# Nanobody variants against a HIRAN domain-containing protein

The target is a HIRAN domain-containing protein from Amphimedon queenslandica.

Target sequence: MAERSQKKERFTLTSVIRGHHVYKRIWTPYMNEKLTATPAEDNPFDKYAVAVMKNEDIVGHIPRKLAKVSWHFIKRGGEIKITVTGKRQKGLGLEVPCEYVFVGSKHMIGKLRNLSLTTIDL

Starting nanobody, numbered sequentially along the chain: EVQLVESGGGLVQPGGSLTLSCAASGSTISGAVMAWYRQAPGKKRELVAGINADGATRYMDSVKGRFTISRDNAKNSVYLQMNSLRAEDTAVYYCAAVYFGADLDYYWGQGTLVTVSS

Computed backbone of the complex, before any changes:
């Protein structure tokens, strides 16, 4: 077994779960609710969509700006843990505040750390 | 909503040093990407240094080795140590908290003026 390949690091990012009217009817988020992330299968409108899952139900998606990197992260064996940190926001997007915790290898997490810092160029 | 207040700007000679401070209130910054930007007269605002929640940093090329960004989440504060200052570093320096919502959400301080002059 490649025990060294399983040494995990973490990267935490405060963000939102991207919502939709359909999810509003099937999911009422609560503080500290734990959710998981799954890359969407065969989505012709968003190739890199990453669904936020409550058990077997899709309850939202990772924001577009994080989607492609999150998709690849999971496909390479990473895990994204999600904790709800607030109530569903009114208005456009129906967003739910959350914390994403990316769990993966030092190399994978290093790429995420760098991307978070290059994305903020004006 | 987070509010940011910068301090520590002033007049300094070339080669001198300054420490900028950014105090946050209204919300914790522990999960945010924090950054310093600067804007010289007639120029666009530009990223000087950034620091993520885990403490990893990125610097613009012209300040590498001279400037150090740091954060103290317990004090809800961010700092910029500026050494070996040059006339070209003269600008208003802005602290920002950046949140990753549906788009990037920037929260800005009012700015602190740094003047590097002989």
């Amino acid at each position: 077994m490649a025990e060294r390949s399983q040494k995990k690091e973490r990267f935490t990012l405060t963000s939102v779960i991207r919502g939709h009217h359909v999810y509003k009817r099937i999911w009422t988020p609560y503080m500290n609710e734990k959710l998981t992330a799954t890359p969407a299968e065969d989505n012709p409108f968003d190739k890199y969509a990453v669904a936020v899952m409550k058990n077997e139900d899709i309850v939202g998606h990772i924001p577009r700006k994080l989607a492609k990197v999150s998709w690849h992260f999971i496909k390479r064996g990473g895990e994204i843990k999600i904790t709800v940190t607030g109530k569903r926001q009114k208005g456009l997007g129906l967003e739910v505040p959350c914390e994403y915790v990316f769990v993966g290898s030092k190399h994978m997490i290093g790429k995420l750390r760098n991307l978070s810092l290059t994305t903020i160029d004006l | 909503e987070v509010q940011l207040v910068e301090s520590g700007g002033g007049l300094v000679q070339p080669g001198g040093s300054l420490t900028l401070s950014c105090a946050a209130s209204g919300s914790t910054i522990s999960g945010a990407v924090m950054a310093w930007y600067r804007q010289a007269p007639g120029k666009k605002r530009e990223l000087v240094a950034g620091i993520n929640a885990d403490g990893a940093t990125r610097y613009m090329d012209s300040v590498k080795g001279r400037f150090t960004i740091s954060r103290d989440n317990a004090k809800n504060s961010v700092y910029l140590q500026m050494n070996s200052l040059r006339a070209e570093d003269t600008a208003v320096y802005y602290c920002a908290a950046v949140y990753f919502g549906a788009d990037l959400d920037y929260y800005w301080g009012q700015g602190t003026l740094v003047t590097v002059s002989s």

Nothing here is measured: structures and outcomes alike come from a predictive model.

## Trial 1: F100V+G101I

F100V+G101I, in the binder's CDR3, gives a large predicted loss against the starting design. Phe100 rests against the target's Leu13, Leu66 and Thr119, while Gly101 grazes target Val16 and Pro63. The variant cannot be placed reliably. Valine may be too short for this patch, or isoleucine too bulky beside it.

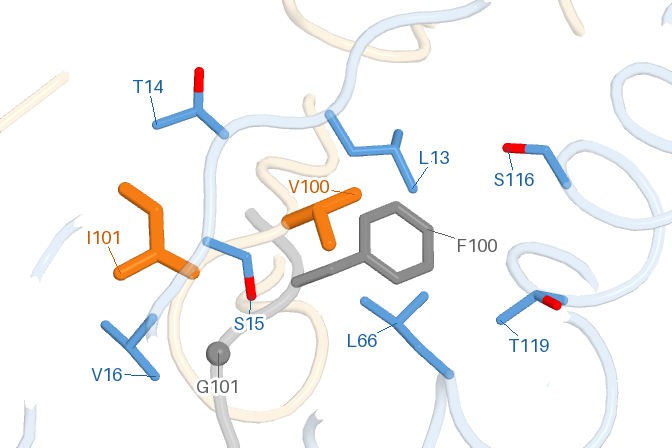
F100V+G101I, with old side chains in gray, new ones in orange and target residues, including Leu13, Val16 and Leu66, in blue. Throughout, dashed lines are the polar contacts of just the one model drawn; the description keeps to bonds found in a majority of the models.

## Trial 2: G31L+A35N

With G31L+A35N in CDR1, the nanobody is much less likely to bind, by the model. The Gly31 backbone hydrogen-bonds to target Thr14, and Ala35 lightly touches target Ile120. No dependable complex emerges. Leucine might disturb the backbone pairing, and asparagine might be too polar beside isoleucine.

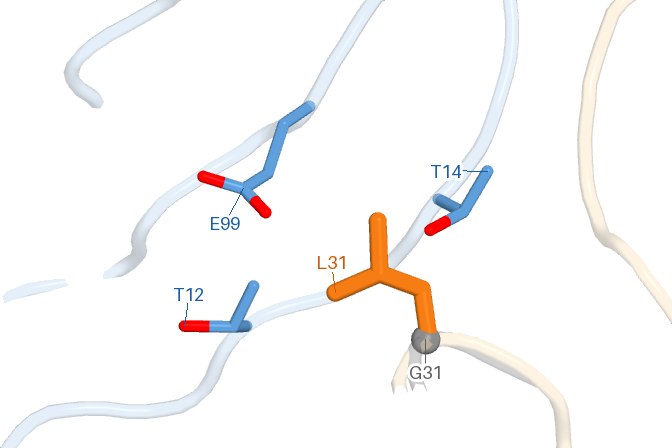
G31L overlaid on the earlier pose, with target Thr12, Thr14 and Glu99.

## Trial 3: A56L+G101T

A56L+G101T brings a large predicted loss. Ala56 in CDR2 lies against target Arg113, and Gly101 in CDR3 skirts target Val16. Both mutations enlarge small residues close to the target, so crowding is plausible, but the variant's position is too uncertain to show it.

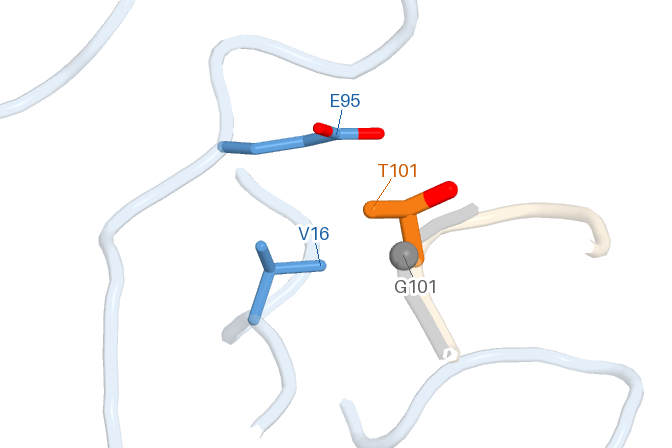
G101T with target Val16 and Glu95.

## Trial 4: G31D+F100I

G31D+F100I makes binding far less likely, by the model. The pair alters both the CDR1 glycine bonded to target Thr14 and the CDR3 ring lying on target Leu13 and Leu66. Without a trustworthy structure, the cost cannot be assigned to either the added charge or the branched side chain. The starting sequence remains the working design.

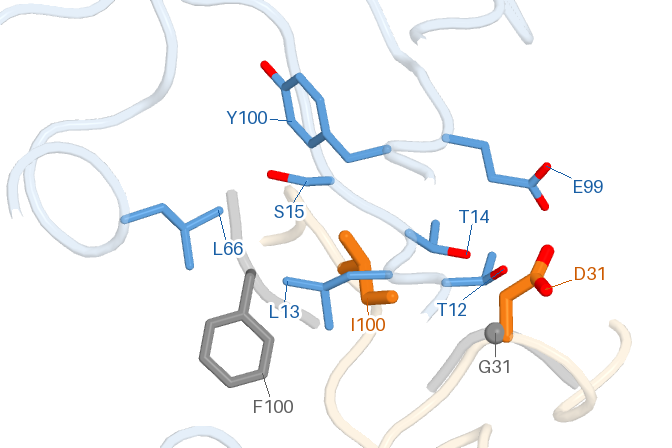
G31D+F100I superimposed on the earlier pose, with target residues including Leu13, Thr14 and Leu66.

## Trial 5: A53S

A53S, in CDR2, yields a predicted gain and enters the working design. Alanine only brushes target Thr12, whereas serine hydrogen-bonds to that residue's backbone. A hydroxyl probably suits this spot because it reaches a polar group on the target strand with little added bulk. Binder Arg58 also gains a hydrogen bond to the backbone of target Leu117.

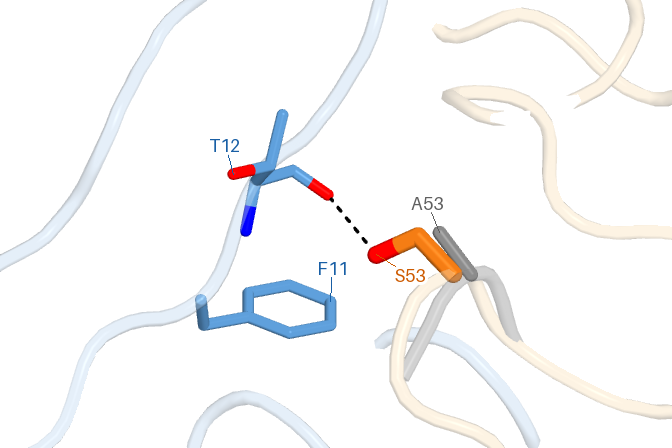
A53S with target Phe11 and Thr12.

## Trial 6: F100H

F100H produces a large predicted gain and is carried forward. Histidine keeps the CDR3 packing against target Leu13, Leu66 and Ser116, along with the backbone's hydrogen bond to target Ser15. It adds hydrogen bonds to the target's Thr119 and Ser116 backbone, and its main chain pairs with that of target Thr14.

In CDR1, Ala32 now engages target Thr14 and Val33 meets target Ser116, although binder Leu47, Ala56 and Arg58 give up some packing. Either the ring's polarity or its smaller size could help the loops settle against the target.

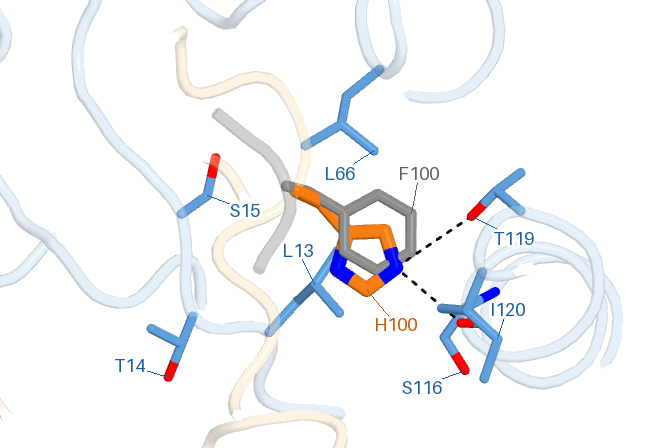
F100H among target Leu13, Thr14, Leu66, Ser116 and Thr119.

## Trial 7: H100L

H100L leaves predicted binding about the same, and the working design keeps histidine. Leucine still touches target Leu13 and Ser116 and retains the backbone bond to target Ser15, but it lacks histidine's other hydrogen bonds and the contact with target Leu66. Since a nonpolar residue does about as well, histidine's advantage over phenylalanine may owe more to size and fit than to polarity.

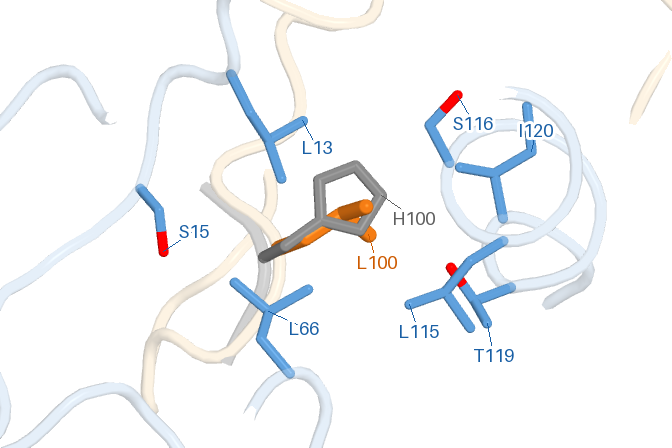
H100L with target Leu13, Ser15, Leu66 and Ser116.

## Trial 8: Y99F

Y99F, in CDR3, is less likely to bind, by the model, and is set aside. Tyrosine lies across target Thr14 and Ser15, while phenylalanine keeps only the Thr14 contact. The two differ by a hydroxyl, which suggests that a polar tip helps seat the side chain along this strand.

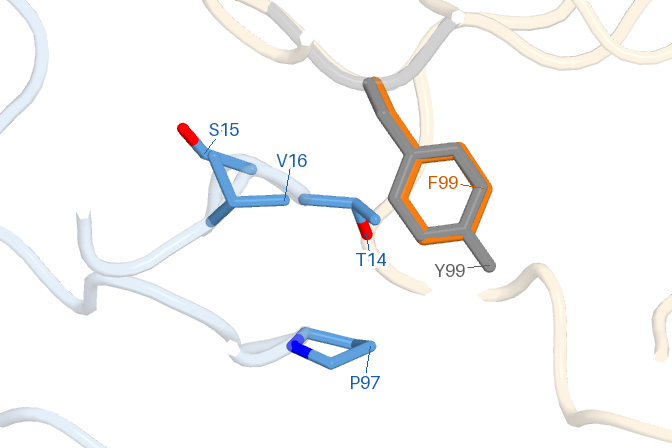
Y99F beside target Thr14, Ser15, Val16 and Pro97.

## Trial 9: G31Y+D103E

For G31Y+D103E, the result is a large predicted loss. In the working design, Asp103 of CDR3 forms a salt bridge with target Arg18 and sits close to the like-charged target Glu95. Glutamate's extra length could upset that balance, or tyrosine could disrupt the pairing of binder Gly31 with target Thr14. The model offers no reliable arrangement to distinguish these possibilities.

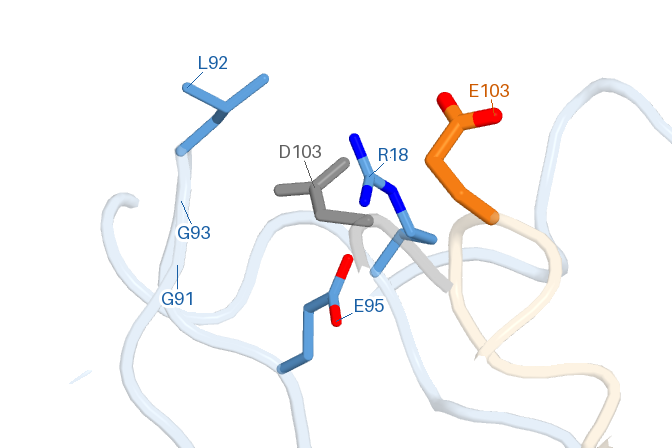
D103E laid onto the earlier pose, with target Arg18, Leu92 and Glu95.

## Trial 10: G101N

G101N alone makes the nanobody much less likely to bind, by the model. Glycine skims the target's Val16, Arg18, Pro63, Lys65 and Glu95. Asparagine presses on Val16, while binder Ala32 loses its hold on target Thr14 and binder Tyr99 leaves target Ser15. A side chain at this point in CDR3 appears to push other residues off the target strand.

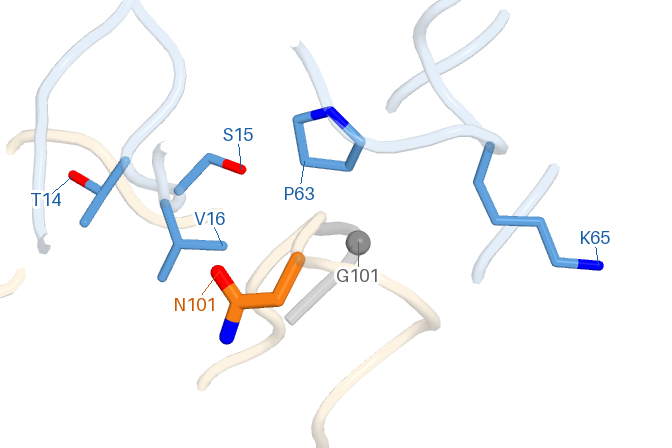
G101N with target Thr14, Ser15, Val16, Pro63 and Lys65.

## Trial 11: D54G+L104F

D54G+L104F results in a large predicted loss. Asp54 in CDR2 contacts target Phe11 and forms a salt bridge with target Arg113, which glycine cannot supply. Leu104 in CDR3 has only glancing contact with target Lys90 and Glu95. The missing charge is a reasonable suspect, but the complex is uncertain and the new ring may contribute.

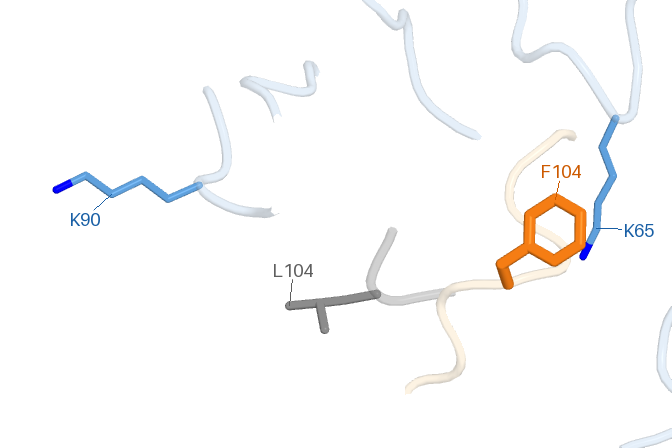
L104F overlaid on the earlier pose, with target Lys65 and Lys90.

## Trial 12: S30K+N52T

S30K+N52T is more likely to bind, by the model, and both mutations join the working design. In CDR1, Ser30 has no stable target contact, whereas lysine just reaches the oppositely charged target Glu99. In CDR2, threonine gives up asparagine's hydrogen bond to target Ser116, keeps the packing against target Phe11 and Leu117, and adds target Arg113.

Binder Ala56 also regains contact with that arginine, while binder His100 loses its bond to target Thr119. Closer packing, charge attraction or both could account for the gain.

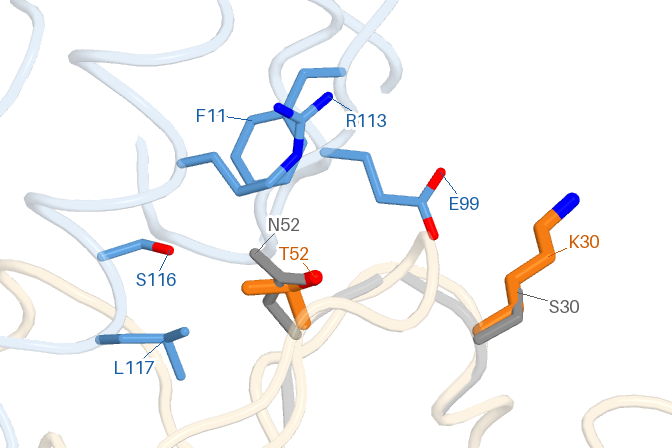
S30K+N52T with target Phe11, Glu99, Arg113, Ser116 and Leu117.

## Trial 13: A32H+A35W

The CDR1 pair A32H+A35W causes a large predicted loss. Ala32 fits against target Thr14 and bonds to it through the backbone, and Ala35 sits at the fringe of target Ile120. The variant has no well-defined placement, possibly because one or both rings exceed the space available.

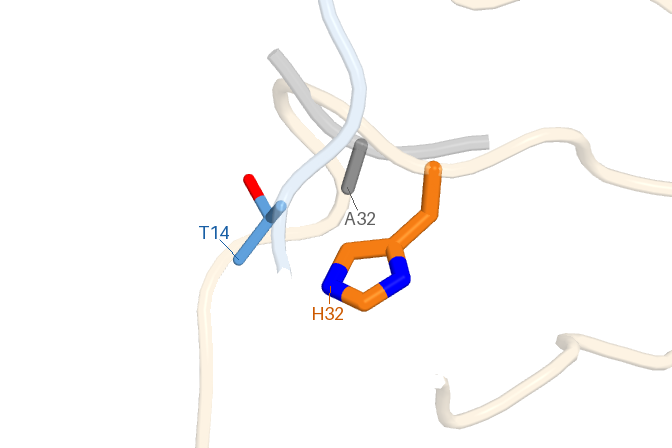
A32H with target Thr14.

## Trial 14: H100F+G101S

H100F+G101S registers a predicted loss and is not kept. Phenylalanine adds packing against target Thr119 but lacks histidine's bonds to the backbones of target Thr14 and Ser116. Serine leans on target Val16, and binder Gly31 and Ala32 lose bonds to target Thr14. Earlier single mutations suggest that added bulk at either CDR3 position could be responsible.

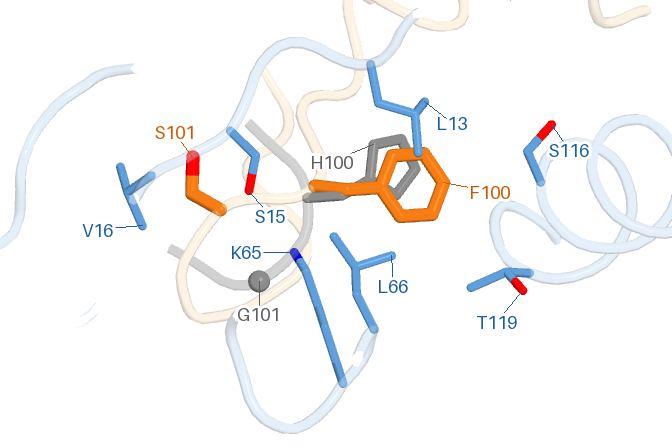
H100F+G101S among target Leu13, Val16, Leu66, Ser116 and Thr119.

## Trial 15: V98N

With V98N, binding is far less likely, by the model. Val98 in CDR3 makes a hydrophobic contact with target Ile120. No credible complex is obtained for the variant, but burying an amide against isoleucine would probably cost its hydrogen bonds to water without replacing them.

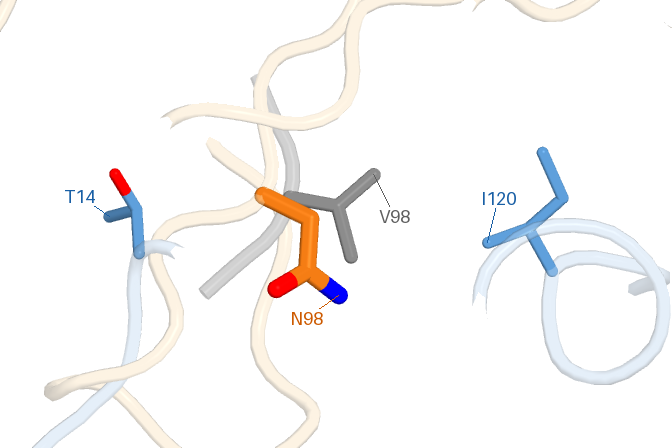
V98N superimposed on the earlier pose, with target Thr14 and Ile120.

## Trial 16: Y99Q

Y99Q is essentially neutral for predicted binding, so tyrosine stays. Glutamine trades contact with target Thr14 for Val16, remains against target Ser15 and hydrogen-bonds to its backbone. The binder's Gly101 backbone gains a bond to target Arg18, while binder His100 loses contact with target Leu66. Together with Y99F, this suggests that polarity matters more here than an aromatic ring.

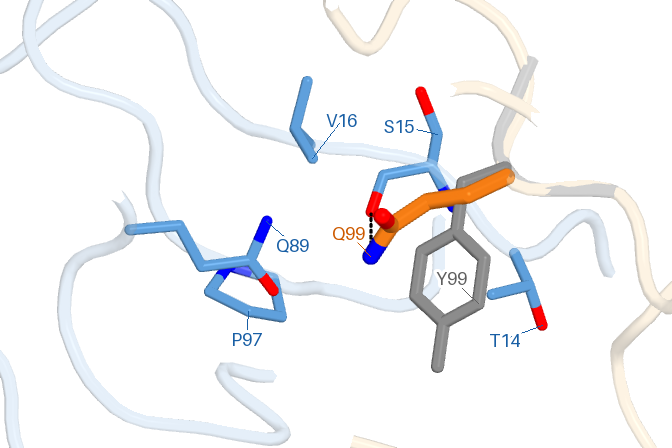
Y99Q beside target Thr14, Ser15 and Val16.

## The final design and what the target favors

The best design carries S30K+N52T+A53S+F100H. It shows a large predicted gain over the start, and its interface is modelled with confidence.

Final sequence: EVQLVESGGGLVQPGGSLTLSCAASGSTIKGAVMAWYRQAPGKKRELVAGITSDGATRYMDSVKGRFTISRDNAKNSVYLQMNSLRAEDTAVYYCAAVYHGADLDYYWGQGTLVTVSS

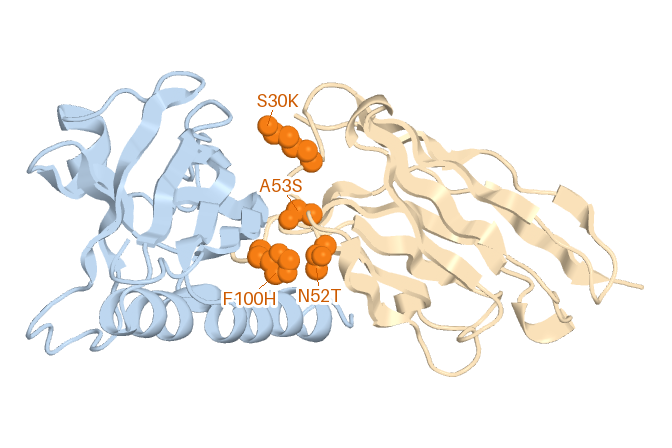
The whole final complex, with the target in pale blue, the binder in pale orange and the side chains changed by S30K+N52T+A53S+F100H as orange spheres.

Along the target strand from Thr12 to Val16, the predictions favor a close approach with backbone hydrogen bonding, supplied by the binder's small Gly31, Ala32 and Ser53 and by residue 100. That position, lying between target Leu13 and Ser116, prefers histidine or leucine to phenylalanine. Binder position 99 favors a polar tip, as in tyrosine or glutamine, and position 101 favors glycine.

Against target Arg113 and Leu117, the favored CDR2 combines compact Thr52 and Ala56 with an acidic Asp54. The target's tail meets hydrophobic and aromatic side chains: binder Val33, Leu47 and Val98 surround target Ile120, while binder Tyr37, Tyr106 and Trp108 cover target Leu122. Of these tail contacts, only Val98 is tested. Further salt bridges join binder Arg58 to target Asp121, binder Asp103 to target Arg18, and binder Asp105 to target Lys65.

The clearest things to avoid in the binder, by the model, are asparagine at 98 or 101 and phenylalanine at 99 or 100. Larger residues at 31, 32 and 35, other replacements for Gly101 and removal of Asp54 also look unfavorable, though that evidence comes only from paired mutations.